Designing a Helical Minibinder Against Bacterial Acylphosphatase

A phenylalanine in a surface loop, just after a glycine and a valine, is the most distinctive residue of this site on bacterial acylphosphatase. A 63-residue minibinder was set against it with two helices and altered in steps, each compared with the best design so far, the parent sequence. All structures and outcomes here were computed, and none was tested by experiment.

Target sequence: MKAKILQINVIGRVQGVFFREYTRRTAQKLGITGWVKNCPDGSVELMASGTNEQLDALITWLYHGSPNAEVQKVFSKVISPEQTFHSFEITF

Starting binder: SLIKEEAKKQKKIVEKLGDKLAEMHEEFHKKHGGEEAKKADKIFDKIHDILIRIIKFLEKLEQ

Computed backbone of the complex, before any changes:
């Protein structure tokens, strides 16, 4: 199965609640590569590469988030052209 | 090499500190009501960012 890349934005109370760390742990468990970062507007942004099944599981998890997060919306879109990631990391 | 082995050891220590910081954050939210705990979130976030930067540095030394 071919991997695809989603650019994802998570809106809510998602900074300062370890959202990025819990996202990294979840992505690694799912076999997803890419990155996650805090944005200046208070949102969290991801780039996630994986199969449809892996990415669906990640998005489902993102709606719940870290224990103290308050997630309101999750937006995603397919990114082209294809990039290559070797791990999942928190970036700045 | 000895530098690579030490970097691996220190990275594990810093990762465990990150785990403990996340646990402290969860406990703080449980004990101190949501609004007081939210005031501390910025401090926890700054400490977490420092730990992430240390981990990234150690990962470069592993190479």
């Amino acid at each position: 199965m071919k991997a695809k890349i989603l650019q994802i934005n998570v809106i809510g109370r998602v900074q300062g609640v370890f959202f990025r760390e819990y996202t990294r742990r979840t992505a690694q468990k799912l076999g997803i590569t890419g990155w996650v970062k805090n944005c200046p507007d208070g949102s969290v942004e991801l780039m996630a590469s994986g199969t449809n099944e892996q990415l669906d599981a990640l998005i489902t998890w993102l709606y719940h988030g870290s224990p103290n997060a308050e997630v309101q919306k999750v937006f995603s879109k397919v990114i082209s052209p294809e990039q290559t990631f070797h791990s999942f990391e928190i970036t700045f | 090499s000895l530098i690579k082995e030490e970097a691996k050891k220190q990275k594990k220590i810093v990762e465990k500190l990150g785990d403990k910081l996340a646990e402290m954050h969860e406990e703080f939210h449980k004990k101190h009501g949501g609004e007081e705990a939210k005031k501390a979130d910025k401090i926890f976030d700054k400490i977490h960012d420092i730990l992430i930067r240390i981990i990234k540095f150690l990962e470069k030394l592993e190479q």

Step 1. A22S added a hydroxyl to a first-helix alanine that lay against target F18. Of the two, the parent sequence was predicted to be the better binder. The variant had no reliable pose, so its contacts could not explain why.

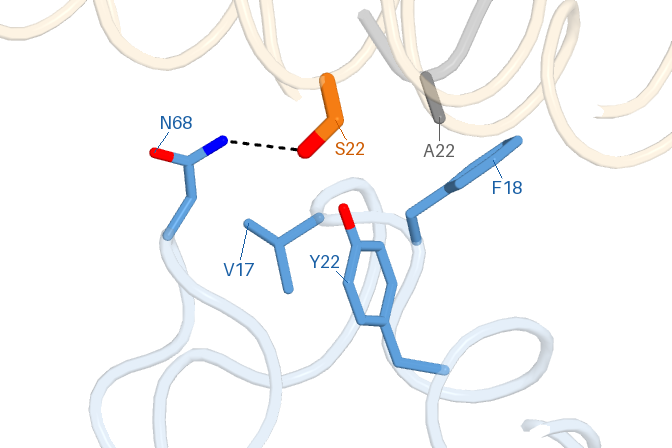
A22S near target V17, F18, Y22 and N68, with the old side chain gray, the new one orange and target residues blue. Only one of the repeated predictions is pictured each time, with dashes for its possible hydrogen bonds; some don't hold up in repeat predictions, and the text doesn't count them.

Step 2. H25F+E26W+H29T changed the first helix. Binder H25 had hydrogen-bonded to the target G16 backbone and touched V17, F18 and N68, while E26 bonded to target Y22 and H29 met target N68. The combination greatly weakened the predicted interaction, leaving no trustworthy pose. Bulky aromatics may have crowded the loop while sacrificing hydrogen bonds.

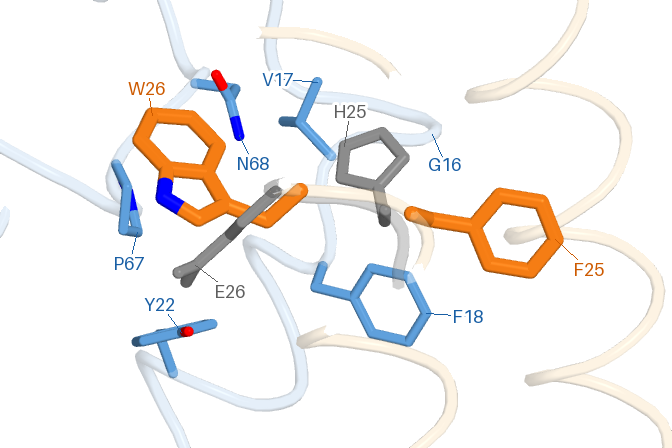
E26W and H25F overlaid on the earlier pose, near target G16, V17, F18, Y22 and N68.

Step 3. L21N+K38A+D45Q replaced a leucine on target F18, a lysine beside target R13, and an aspartate that touched target G16 and paired with R20. The modelled effect on binding was a large reduction. No dependable pose emerged, but losing a hydrophobic contact and a salt bridge plausibly outweighed any relief of charge repulsion.

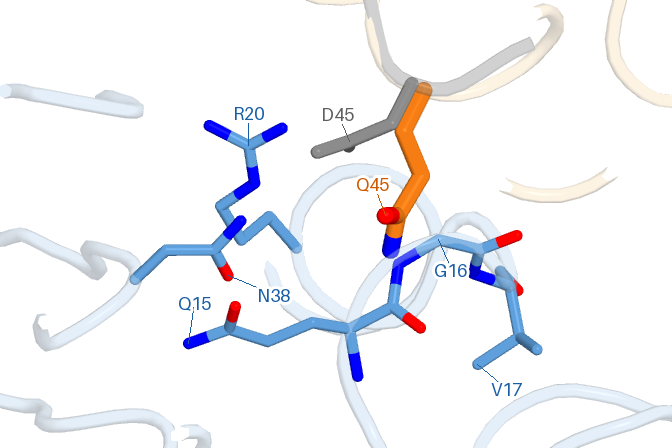
D45Q overlaid on the earlier pose, near target Q15, G16, R20 and N38.

Step 4. E26D+D45I+H48R altered the binder's partners for target Y22, R20 and F18, respectively. The variant's affinity was estimated to be lower than that of the parent sequence. Its placement was uncertain, though removing an acid and adding an arginine near target R20 may have been electrostatically costly.

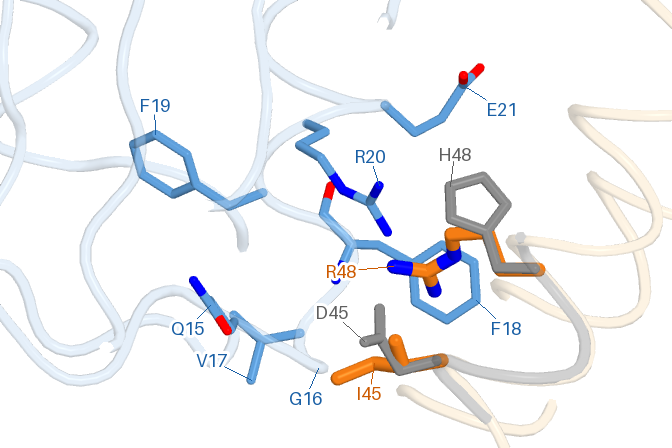
H48R and D45I overlaid on the earlier pose, near target G16, V17, F18 and R20.

Step 5. A22E+H25S+K38Q changed two residues touching target F18 and the lysine by target R13. With these swaps, the binder was expected to grip the target worse. The model found no convincing arrangement; a charge beside the aromatic ring, or the lost histidine contacts, could have contributed.

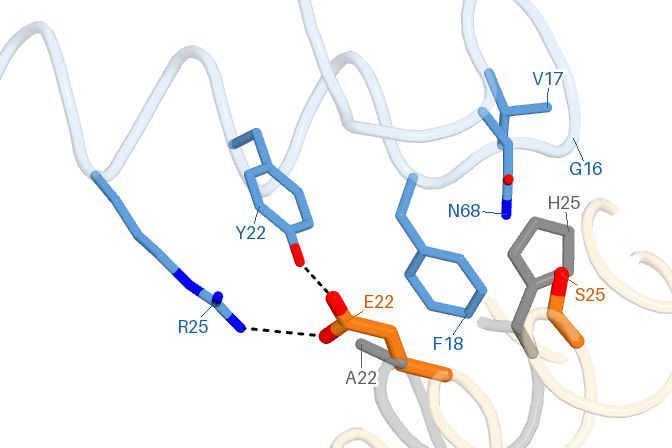
H25S and A22E near target G16, V17, F18 and N68.

Step 6. A22V+D45Q+D49Q enlarged the alanine on target F18 and neutralized both aspartates paired with target R20. The parent sequence was again the better predicted binder. No pose was secure, but leaving that arginine without an acidic partner was a possible cause.

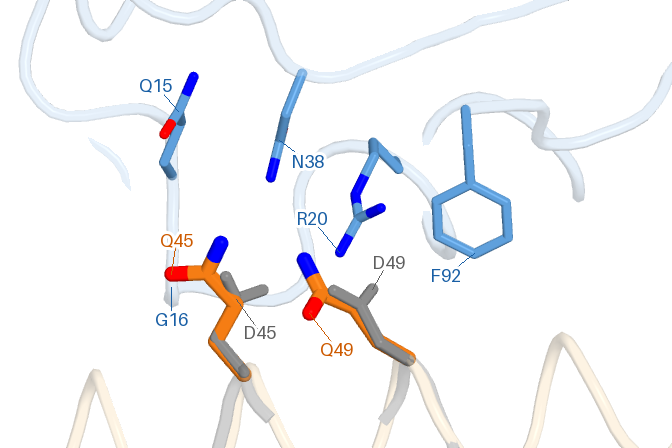
D45Q and D49Q overlaid on the earlier pose, near target G16, R20 and F92.

Step 7. A22S+H48D+R53K changed two residues resting on target F18 and an arginine on target F92. Together they greatly strengthened the predicted interaction, and the variant became the parent sequence. The binder shifted: D48 hydrogen-bonded to the backbone of target G16, V17 and F18, S22 bonded to the V17 backbone, and K53 stayed on F92. Binder E15 also replaced D19 as the partner of target R25, and D19 bonded to target Y22. Consecutive backbone NH groups can cradle an anion, making D48 an attractive explanation, although no variant isolated it. A22S had fared worse alone, so its value apparently depended on context.

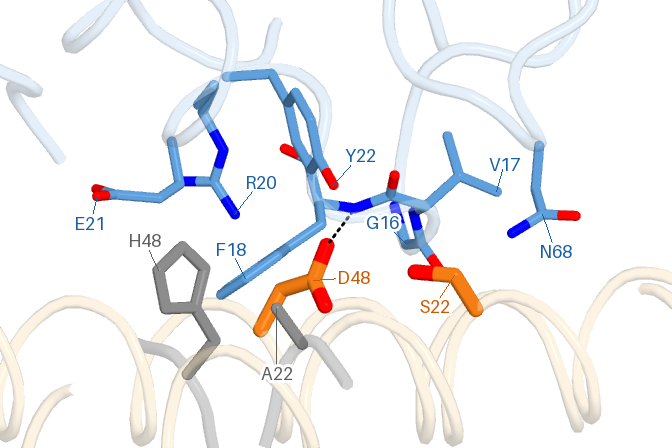
H48D and A22S near target G16, V17, F18 and N68.

Step 8. F44A+K56A+E59D shortened a phenylalanine grazing target G16, a lysine without a steady partner in this model, and a glutamate paired with target R24. The computed effect on binding was neutral, and the parent sequence stayed. Binder A44 touched target G16 and D59 kept the salt bridge, suggesting that the longer side chains had added little.

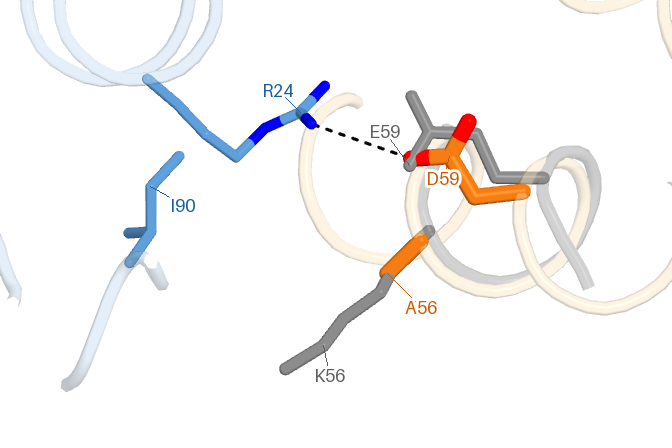
E59D and K56A near target R24 and I90.

Step 9. D41L replaced a second-helix aspartate that had no lasting target contact in the shifted pose. The variant's affinity was estimated to be higher, and it became the parent sequence. Binder L41 lay against target Q15, although D48 lost its bond to the target G16 backbone. Leucine probably helped by covering the glutamine's methylene groups where an unpaired charge had offered little.

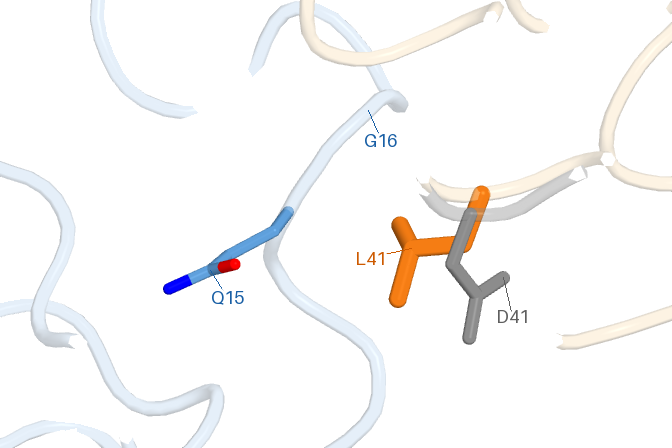
D41L near target Q15 and G16.

Step 10. E23R+E26P+I52R replaced a glutamate brushing target N68, another paired with target R13, and an isoleucine nestled against target R20, I90 and F92. With these swaps, the binder was predicted to grip far worse, and no credible pose remained. Proline could have disrupted the first helix, and arginine at 52 would have brought positive charge against target R20 and a hydrophobic patch.

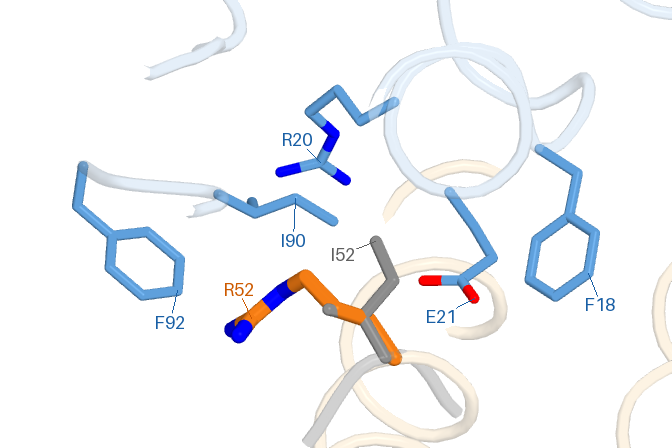
I52R near target F18, R20, I90 and F92.

Step 11. D19E+D45E+K53H changed an aspartate bonded to target Y22, another bonded to target G16, R20 and N38, and the lysine on target F92. Neither variant nor parent sequence was the better predicted binder, so the parent stayed. Binder E19 paired with target R25, E45 merely touched target Q15 and G16, and H53 remained on F92. Target R13 traded binder E26 for H25, and gains and losses seemingly balanced.

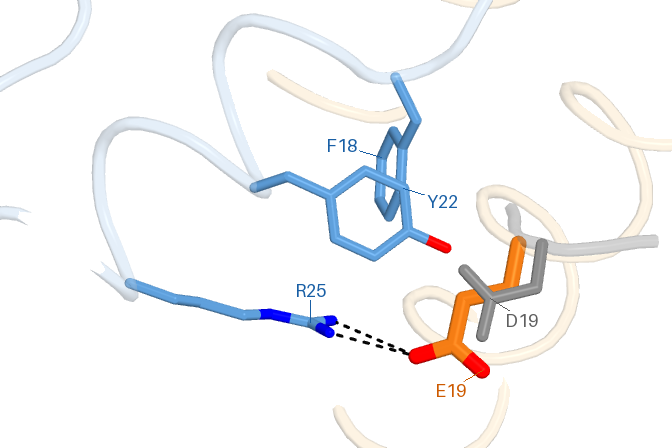
D19E near target F18, Y22 and R25.

Step 12. F44Y+D45N+K56I changed the phenylalanine grazing target G16, the aspartate bonded to target G16, R20 and N38, and a lysine that in this model paired with target E89. The combination strengthened the predicted interaction and became the parent sequence. Binder Y44 settled against target G16, N45 hydrogen-bonded to target Q15 and the G16 backbone, and I56 only skimmed target R24. Binder I55 also reached target F18. A closer fit around the loop may have outweighed the lost salt bridges, but the credit could not be divided.

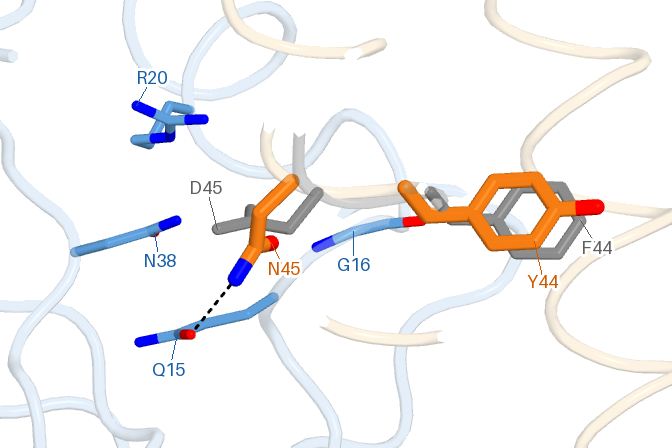
D45N and F44Y near target Q15, G16, R20 and N38.

Step 13. D19L replaced the aspartate that touched and hydrogen-bonded to target Y22. The modelled effect on binding was a large reduction. Binder L19 scarcely reached the tyrosine and could not accept a hydrogen bond. Since glutamate had been tolerated among other swaps, this position near target Y22 and R25 seemed to favor an acid.

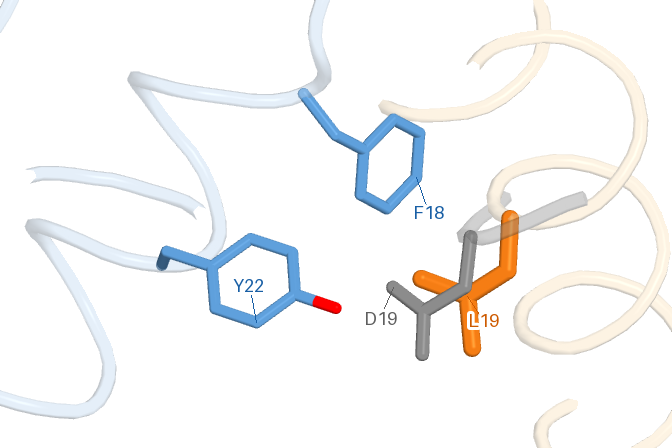
D19L near target F18 and Y22.

Step 14. N45M+I52V+I55R replaced the asparagine bonded to target Q15 and G16, an isoleucine on target R20, E21, I90 and F92, and another on target F18 and E21. Affinity was estimated to be far lower than that of the parent sequence. Binder M45 lost the hydrogen bonds, and V52 reached only target I90 and F92. Binder R55 paired with target E21 but sat near R24 and, like binder L51, no longer touched F18. The new salt bridge probably could not repay the lost bonds and hydrophobic cover.

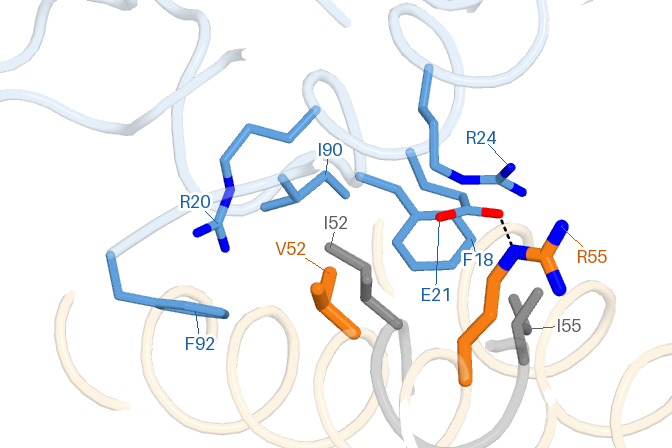
I52V and I55R near target F18, R20, E21, R24, I90 and F92.

Step 15. G18R+E26H+D48P changed a binder glycine barely meeting target F18, the glutamate paired with target R13, and the aspartate bonded to the target V17 and F18 backbone. With these swaps, the binder was expected to grip far worse. Binder R18 touched target F18 and Y22 but approached the like-charged R25, H26 lacked the salt bridge, and P48 lacked the backbone bonds. Any of these, or proline's strain on the helix, could have been responsible.

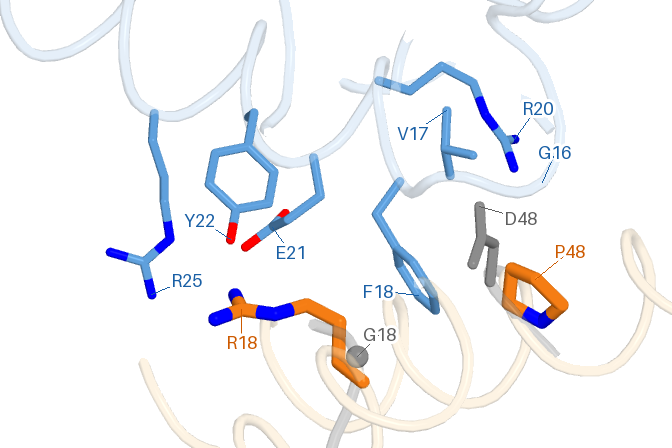
D48P and G18R near target V17, F18, Y22 and R25.

Step 16. E23L replaced a glutamate that only brushed target N68. The swap left the predicted interaction about the same and was not kept. Binder L23 rested on N68, but this apparently peripheral contact added little.

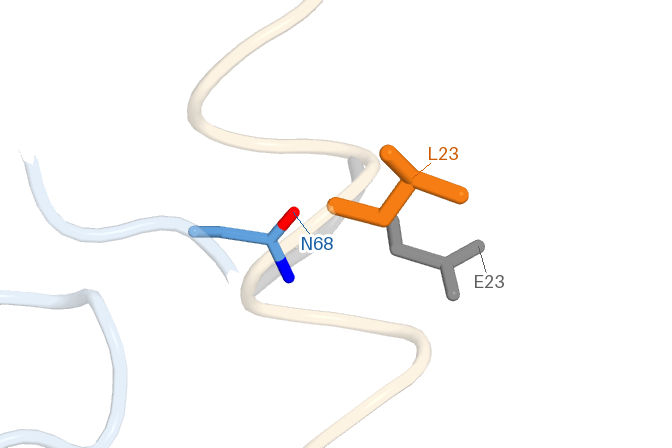
E23L near target N68.

The best design came from step 12 and carried A22S+D41L+F44Y+D45N+H48D+R53K+K56I. It was predicted to bind far better than the start, with a confidently modelled interface.

Final binder: SLIKEEAKKQKKIVEKLGDKLSEMHEEFHKKHGGEEAKKALKIYNKIDDILIKIIIFLEKLEQ

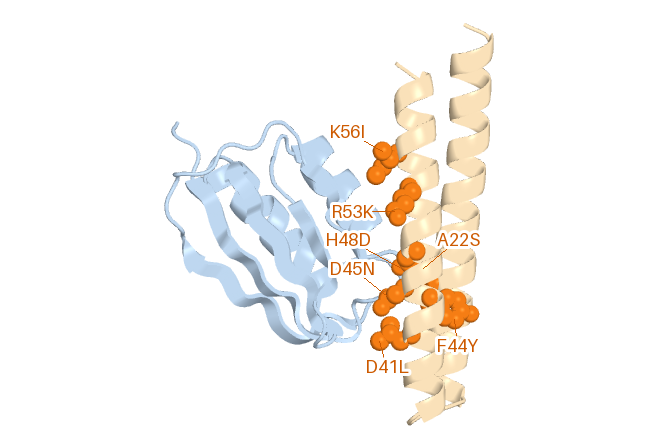
The final complex, with the target pale blue, the binder pale orange and side chains that differ from the start as orange spheres.

The predictions favored a binder that hydrogen-bonds to the backbone of the target's G16–F18 loop, using aspartate at binder position 48, serine at 22, histidine at 25 and asparagine at 45. Around that polar center, they favored leucine at 41 against target Q15, L51 and I55 against target F18, and isoleucine at 52 against target I90 and F92. Binder acids served the rim: D19 met target Y22, while E15, E26, D49 and E59 paired with target R25, R13, R20 and R24, respectively. The single swaps at 41 and 19 gave the clearest evidence, and most other preferences were inferred from combined swaps or modelled contacts. The predictions argued against leucine at 19 and, less directly, against prolines in the contact helices, arginines near the target's own, and trading loop hydrogen bonds for bulk.